Minibinder mutations against a Roseobacteraceae cupin

The target was a cupin from Roseobacteraceae.

Target sequence: MTIIKAGTAKRDEAGQDDPLGPYRAELISDTGHLTQFGAFIEELPPGSHSSYAHWHRSEDEMMLVLSGEVVAIENGVETVLTPGDAACWKAGDAVAHTLHNRSDAPVRYIVIGTRAAKDTVTYPNHDRVLHFDRATRERTYTTLAGAPSSGPLKS

Starting binder sequence: MEEEELPGYKRIKVNGITATVVYRFSAVSGYLTGYIWVYVKAEDENNPLLKKAKEIAKKIEERLNKEVSDKEEAKEAAKEELEEFKKELS

This is the structural model for those sequences.
């Protein structure tokens, strides 16, 4: 299963009531049975966000814009990205990032993330850190100070 | 009383309060990173149950984000939590 024709990958999506807004995803790496990283094309309608602002201790992430435009927000600093532009977020760099479509048309981008055996994901605007172990699938949350907690709540 | 289902959410309406559980897990991480949100709304902002509904929803959201490990588990847990929400607001 090596060639994936356009429009034939497995898909994922969220509806109108998602607090980040709706999205669609084409699951390229999952369709191709890759295991060492995830890669998918995400489409964000106007107004949608990709995620809460976050950074990874152990997993590199990158994205590259295919069509439309999106605002990258990095520790609150905003940059407009257009087709061919990319962002790279190195594991361990405390640059909390998210994408926001402030345009009037959909944006499409590829996003790629590595898959570490263990990782933490820090959500500085929510006072939360996710801790996970990929082999056991254990997921736990703490505050930034390390106290046990639940996942990030919308606010 | 009406349930709506699209990929990634469950919803229930009881006594003028609509409660929604949204579960979104990232395929990039193999569904290990993600969010579960629980929120409520009322068409009448003066609905006397709204404050209680928000308190229950916050507790459900905290429980789900602590106990749920993946998207399939989130779907089943959301159904169970919304039935309990309905009982508590009845």
């Amino acid at each position: 299963m090596t060639i994936i024709k356009a429009g034939t990958a497995k898909r994922d999506e969220a509806g109108q009531d998602d607090p980040l807004g709706p999205y669609r995803a084409e699951l390229i790496s999952d369709t191709g049975h890759l295991t060492q990283f995830g890669a998918f094309i995400e489409e964000l309608p106007p107004g949608s966000h990709s995620s809460y602002a976050h950074w990874h201790r152990s997993e590199d992430e990158m994205m590259l814009v295919l069509s439309g435009e999106v605002v990258a927000i990095e520790n609150g600093v905003e940059t407009v990205l257009t087709p061919g532009d990319a962002a790279c977020w190195k594991a361990g760099d405390a640059v909390a990032h998210t994408l926001h479509n402030r345009s009037d048309a959909p944006v499409r981008y590829i996003v790629i993330g590595t898959r570490a055996a263990k990782d933490t994901v820090t959500y500085p605007n929510h006072d939360r850190v996710l801790h996970f172990d990929r082999a056991t699938r254990e997921r736990t949350y703490t505050t930034l100070a390390g106290a046990p907690s639940s996942g990030p709540l919308k606010s | 009383m009406e349930e709506e289902e699209l990929p990634g959410y469950k919803r229930i309406k009881v006594n003028g309060i609509t409660a929604t559980v949204v579960y979104r897990f990232s395929a990039v991480s193999g569904y290990l990173t993600g969010y579960i949100w629980v929120y409520v709304k009322a068409e009448d902002e003066n609905n006397p149950l709204l404050k209680k509904a928000k308190e229950i929803a916050k507790k459900i959201e905290e429980r789900l984000n602590k106990e749920v490990s993946d998207k399939e588990e989130a779907k089943e847990a959301a159904k169970e939590e919304l039935e309990e929400f309905k009982k508590e607001l009845s």

All structures and binding outcomes described here were computed, and none was measured.

1. Mutating binder lysine 71 to methionine left predicted binding essentially unchanged. Lys71, in the second helix, had formed a salt bridge with target Asp12, whereas the uncharged methionine found no lasting partner. The bridge therefore seemed dispensable, and the starting design remained the incumbent.

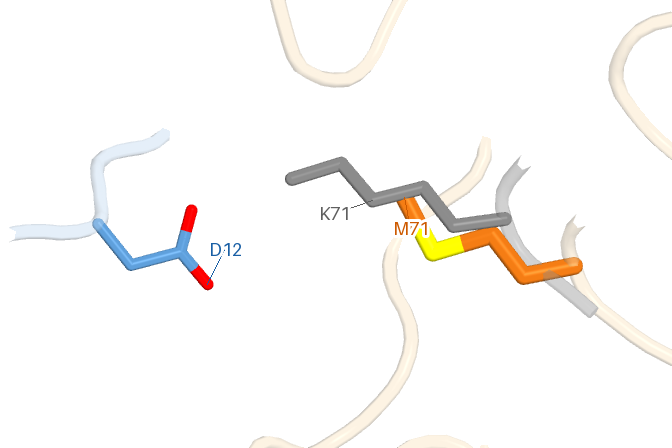
Binder lysine 71 to methionine beside target Asp12, with the old side chain in gray, the new one in orange and the target in blue. The close-ups each come from a single predicted structure, whose polar contacts are dashed; the description keeps to bonds found in a majority of the models.

2. With binder valine 28 changed to methionine, the candidate was about as likely to bind, by the model, and was not kept. Both loop residues lay against target Phe40 and Gly113 and made a backbone hydrogen bond to Arg115. Methionine exchanged target Gly38 for Glu61 and Ile112, suggesting room for a longer side chain but little reward for it.

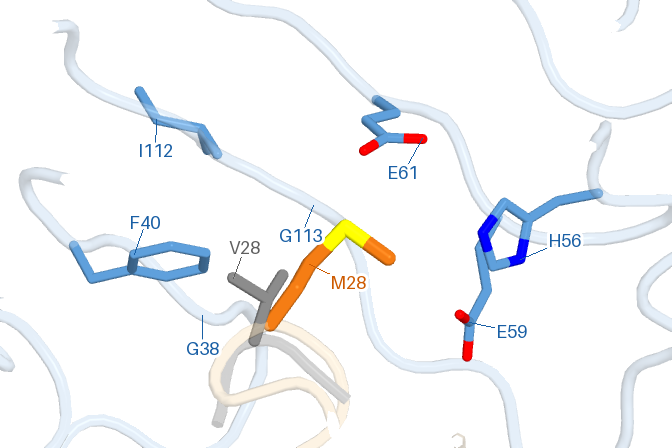
Binder valine 28 to methionine, with target Gly38, Phe40, Glu61, Ile112 and Gly113.

3. Changing binder tyrosine 39 to phenylalanine improved predicted binding. On the fourth strand, tyrosine had touched target Lys154 and hydrogen-bonded to the backbone of Asp17. Without its hydroxyl, the ring rested on target Pro19, a nonpolar pairing that may have suited the site better. Binder Gly30 also gained a backbone hydrogen bond to target Arg137. This candidate became the incumbent.

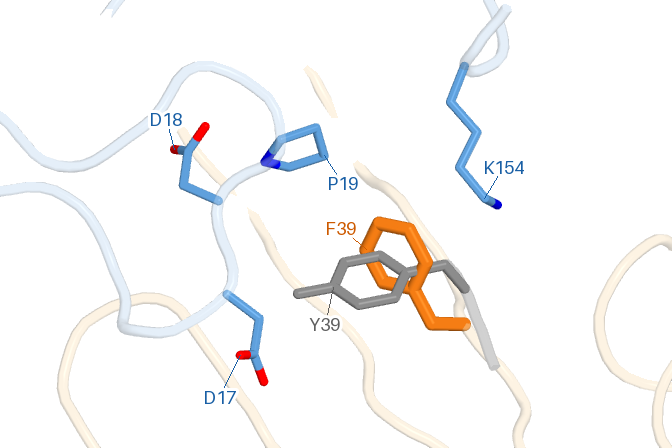
Binder tyrosine 39 to phenylalanine, with target Asp17, Pro19 and Lys154.

4. The mutation of binder glutamate 61 to valine was far inferior by the score and was discarded. From the first helix, glutamate had formed a salt bridge with target Lys154. Valine lacks the charge and is less suited to helices, and either fact might have mattered, but the candidate could not be placed reliably on the target.

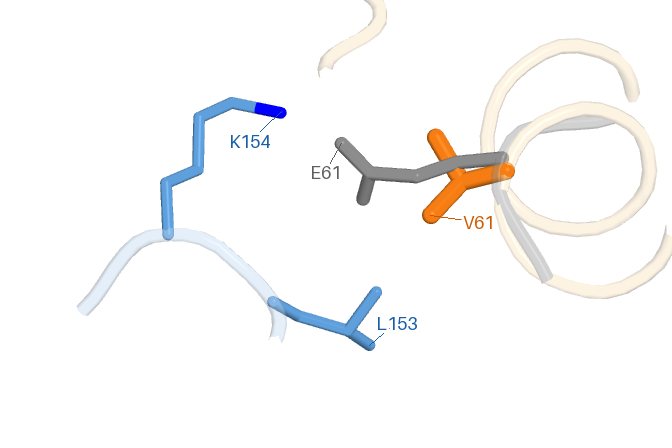
Binder glutamate 61 to valine, overlaid on the earlier design's pose, with target Leu153 and Lys154.

5. Mutating binder leucine 32 to tryptophan greatly reduced predicted binding, so leucine stayed. This loop residue had nestled among target Phe132, Arg134, Arg137 and Arg139, with a backbone hydrogen bond to the last. The larger indole may not have fitted, although the modelled complex was too uncertain to confirm this.

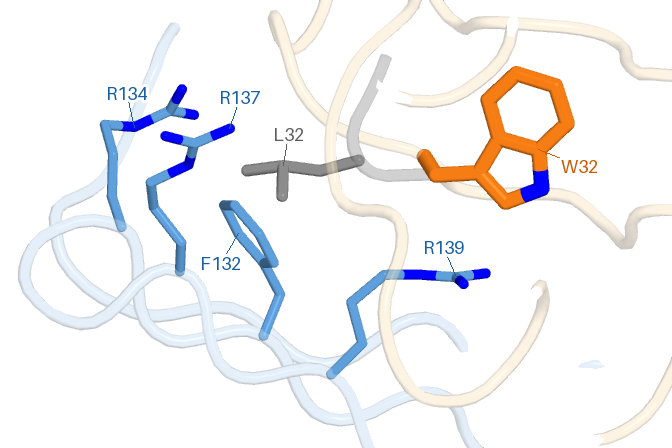
Binder leucine 32 to tryptophan, with target Phe132, Arg134, Arg137 and Arg139.

6. Changing binder asparagine 65 to tyrosine gave a candidate superior by the score, which became the incumbent. In the first helix, asparagine had reached only target Gly151, while tyrosine also met Tyr141 and Pro152. Aromatic side chains pack well against both kinds of ring, and this broader contact probably explained the gain.

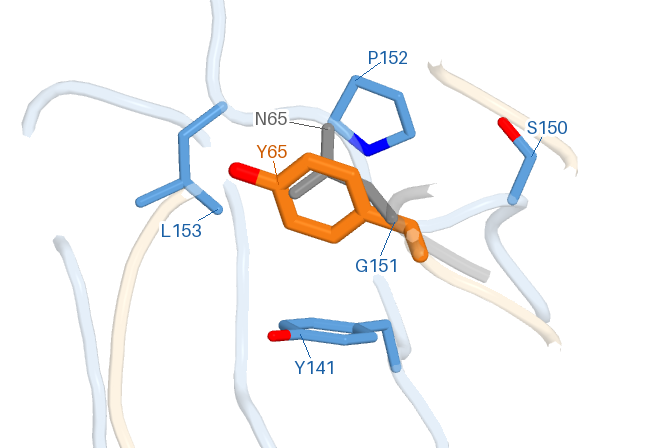
Binder asparagine 65 to tyrosine, with target Tyr141, Gly151 and Pro152.

7. With binder tyrosine 35 changed to asparagine, the candidate was less likely to bind, by the model, and was dropped. This fourth-strand tyrosine had contacted target Leu20, Tyr52, Tyr123 and Leu153 and hydrogen-bonded to the Tyr52 backbone. Asparagine touched only target Leu153, bonding to its backbone, and was apparently too small and polar to replace the ring.

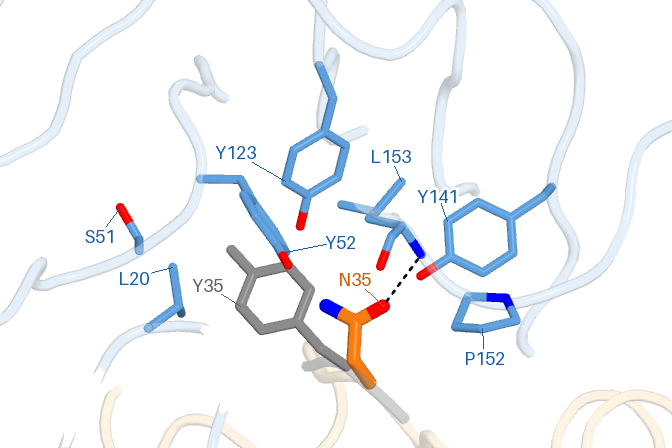
Binder tyrosine 35 to asparagine, with target Leu20, Tyr52, Tyr123 and Leu153.

8. The mutation of binder serine 29 to aspartate reduced predicted binding and was not retained. The loop kept its backbone hydrogen bond to target Arg134, but the new carboxylate sat close to target Glu59. Repulsion between the two acids was the likely cost.

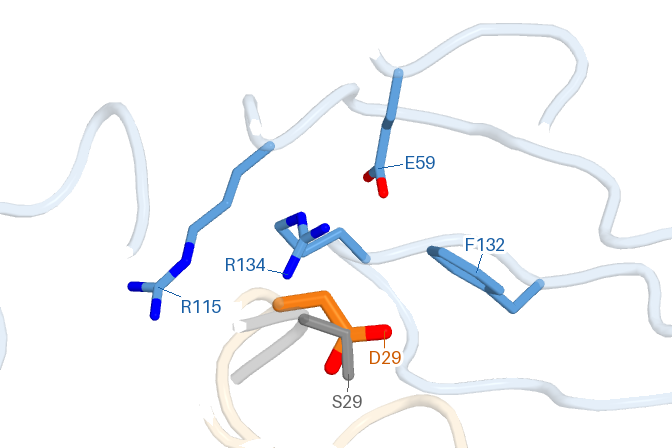
Binder serine 29 to aspartate, with target Glu59 and Arg134.

9. Changing binder arginine 11 to isoleucine proved inferior by the score, and the incumbent stood. Arginine had reached from the second strand to form a salt bridge with target Asp17, whereas isoleucine made no persistent contact. The position appeared to benefit from a long, positively charged side chain.

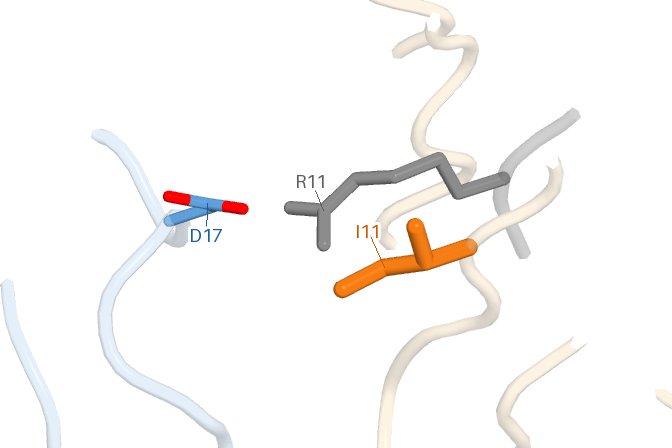
Binder arginine 11 to isoleucine, with target Asp17.

10. Mutating binder tyrosine 9 to serine made the candidate more likely to bind, by the model. The second-strand tyrosine had only grazed target Asp17, but serine sat against it and formed a hydrogen bond. Binder Pro7 also gained a backbone hydrogen bond with target Gly15, and binder Thr20 met target Asp17. The smaller residue may have let this target loop settle closer. The mutation was carried forward.

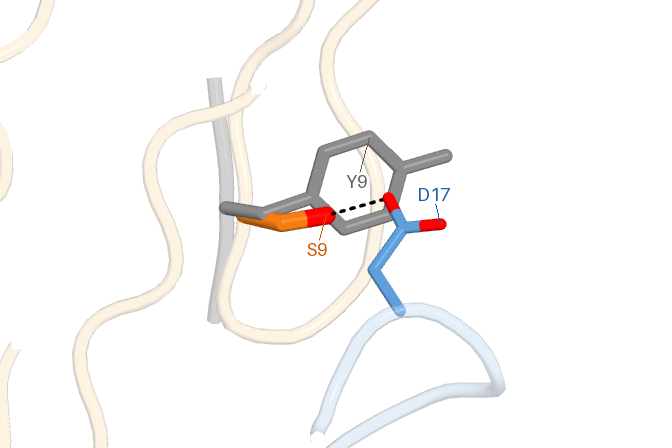
Binder tyrosine 9 to serine, with target Asp17.

11. When binder phenylalanine 39 was changed to glycine, predicted binding was reduced. Glycine lost the ring's contact with target Pro19, and although binder Val22 now touched that proline, it apparently could not compensate. Glycine may also have loosened the strand. Phenylalanine was kept.

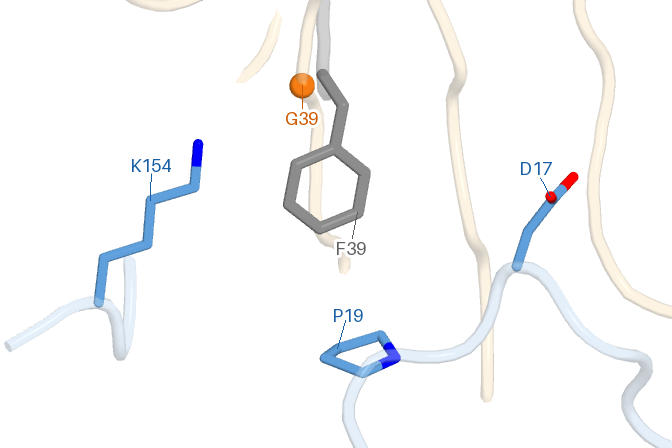
Binder phenylalanine 39 to glycine, with target Asp17, Pro19 and Lys154.

12. Returning binder tyrosine 65 to asparagine was inferior by the score. Packing against target Tyr141, Gly151 and Pro152 gave way to glancing contacts with target Arg139 and Pro152. This supported the inference from candidate 6 that the ring's broad surface mattered, and the incumbent kept its tyrosine.

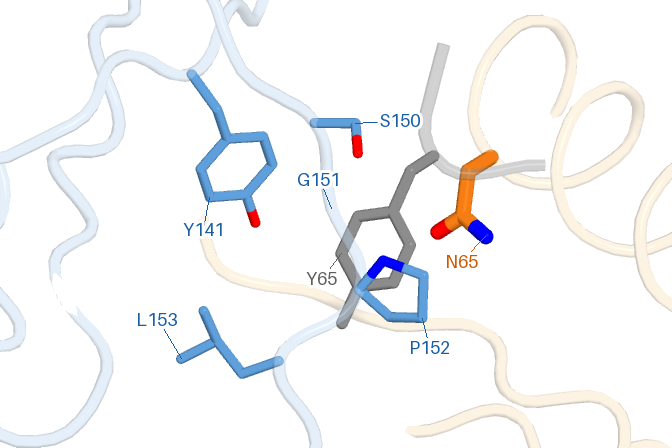
Binder tyrosine 65 to asparagine, with target Tyr141, Gly151 and Pro152.

13. With binder arginine 24 mutated to valine, the candidate was far less likely to bind, by the model, and was rejected. From the third strand, arginine had formed a salt bridge with target Asp18, lain against Leu20 and Tyr23, and hydrogen-bonded to the target backbone at Gly21, His49 and Ser50. Valine kept none of these contacts, presumably lacking the reach, charge and hydrogen-bond donors.

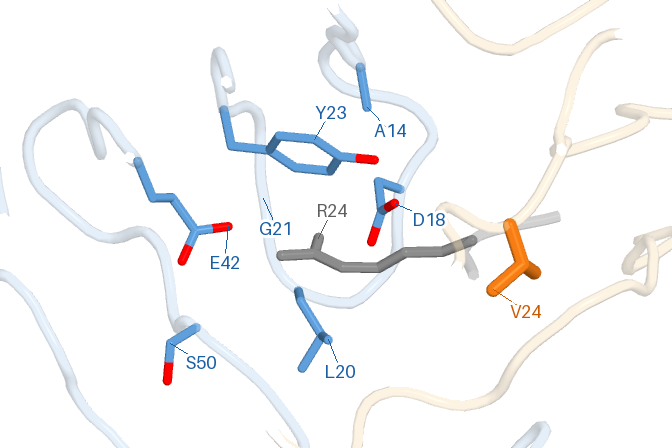
Binder arginine 24 to valine, with target Asp18, Leu20, Gly21, Tyr23 and Ser50.

14. Changing binder lysine 71 to glutamate sharply reduced predicted binding, and lysine was retained. The salt bridge with target Asp12 gave way to two negative charges in contact. Since neutral methionine had been tolerated here in the starting design, repulsion was a more plausible cause than the missing bridge.

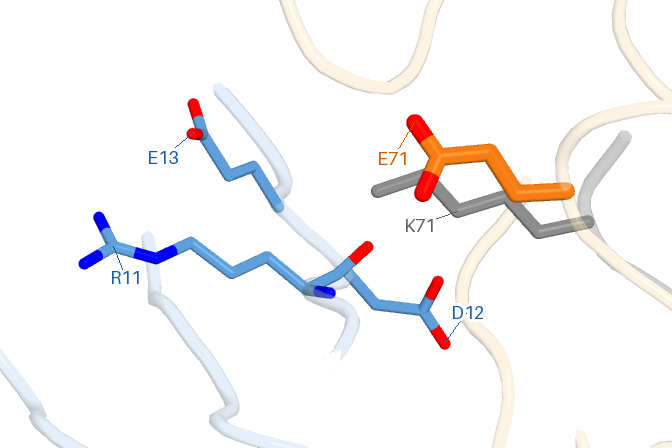
Binder lysine 71 to glutamate, with the old binder overlaid on the new pose beside target Arg11, Asp12 and Glu13.

15. The mutation of binder valine 28 to serine was roughly level by the score and did not displace the incumbent. Serine still touched target Phe40 but lost Val111, Gly113 and the backbone hydrogen bond to Arg115. New hydrogen bonds, including those from binder Ser29 and Tyr31 to target Glu59 and Asp30 respectively, may have offset the losses.

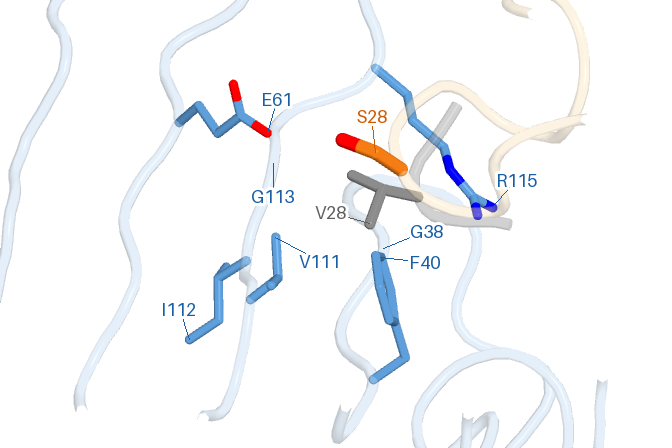
Binder valine 28 to serine, with target Phe40, Val111, Gly113 and Arg115.

16. Mutating binder arginine 24 to tyrosine gave a candidate far inferior by the score, which was set aside. The ring retained only the contact with target Tyr23, giving up the Asp18 salt bridge and the hydrogen bonds to the target backbone. Together with the valine result, this suggested that neither aliphatic nor aromatic bulk could replace the guanidinium group.

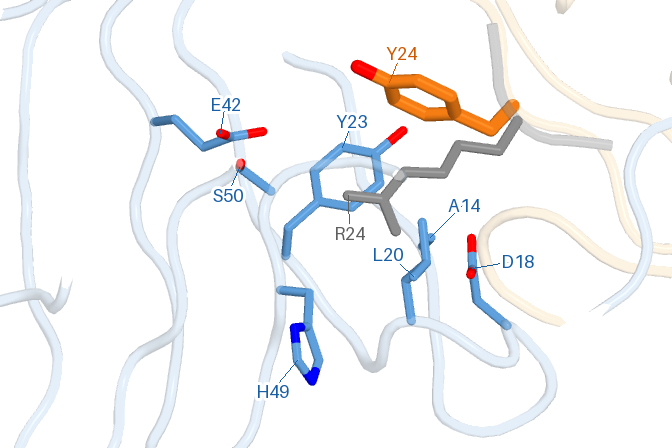
Binder arginine 24 to tyrosine, with target Asp18, Tyr23, His49 and Ser50.

The best design overall was candidate 10, which was far superior to the start by the score. It combined three binder mutations: tyrosine 9 to serine, tyrosine 39 to phenylalanine and asparagine 65 to tyrosine. Its interface was predicted with confidence.

Final binder sequence: MEEEELPGSKRIKVNGITATVVYRFSAVSGYLTGYIWVFVKAEDENNPLLKKAKEIAKKIEERLYKEVSDKEEAKEAAKEELEEFKKELS

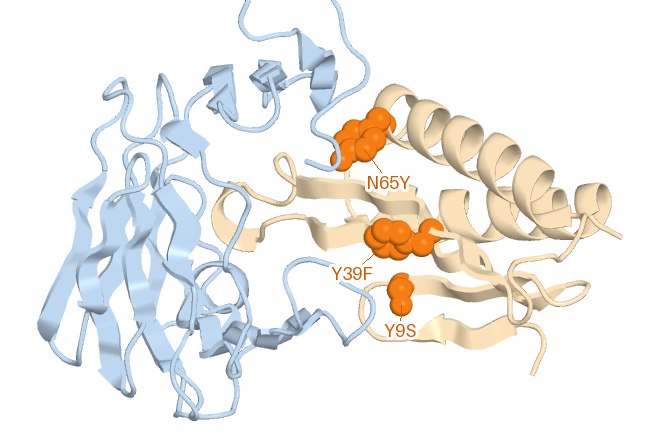
The final complex, with the target in pale blue, the binder in pale orange and the side chains that differ from the start as orange spheres.

The predictions favored a binder that complemented the target's charges, above all with Arg24 at target Asp18 and Glu61 at target Lys154. At target Asp17, they preferred the binder's positive Arg11 and small, hydrogen-bonding Ser9. They also favored aromatic rings on the binder: Tyr35 against target Leu20, Tyr52 and Tyr123, Phe39 against target Pro19, and Tyr65 against target Tyr141 and Pro152. Beside target Phe132, a medium-sized leucine at binder position 32 was much preferred to tryptophan.

Binder position 28 tolerated valine, methionine or serine, and position 71 accepted lysine or neutral methionine. The changes to avoid, by the model, were acids at binder positions 29 and 71, which faced acids on the target, bulky rings at 9 and 32, loss of the rings at 35, 39 and 65, and loss of the charges at 11, 24 and 61.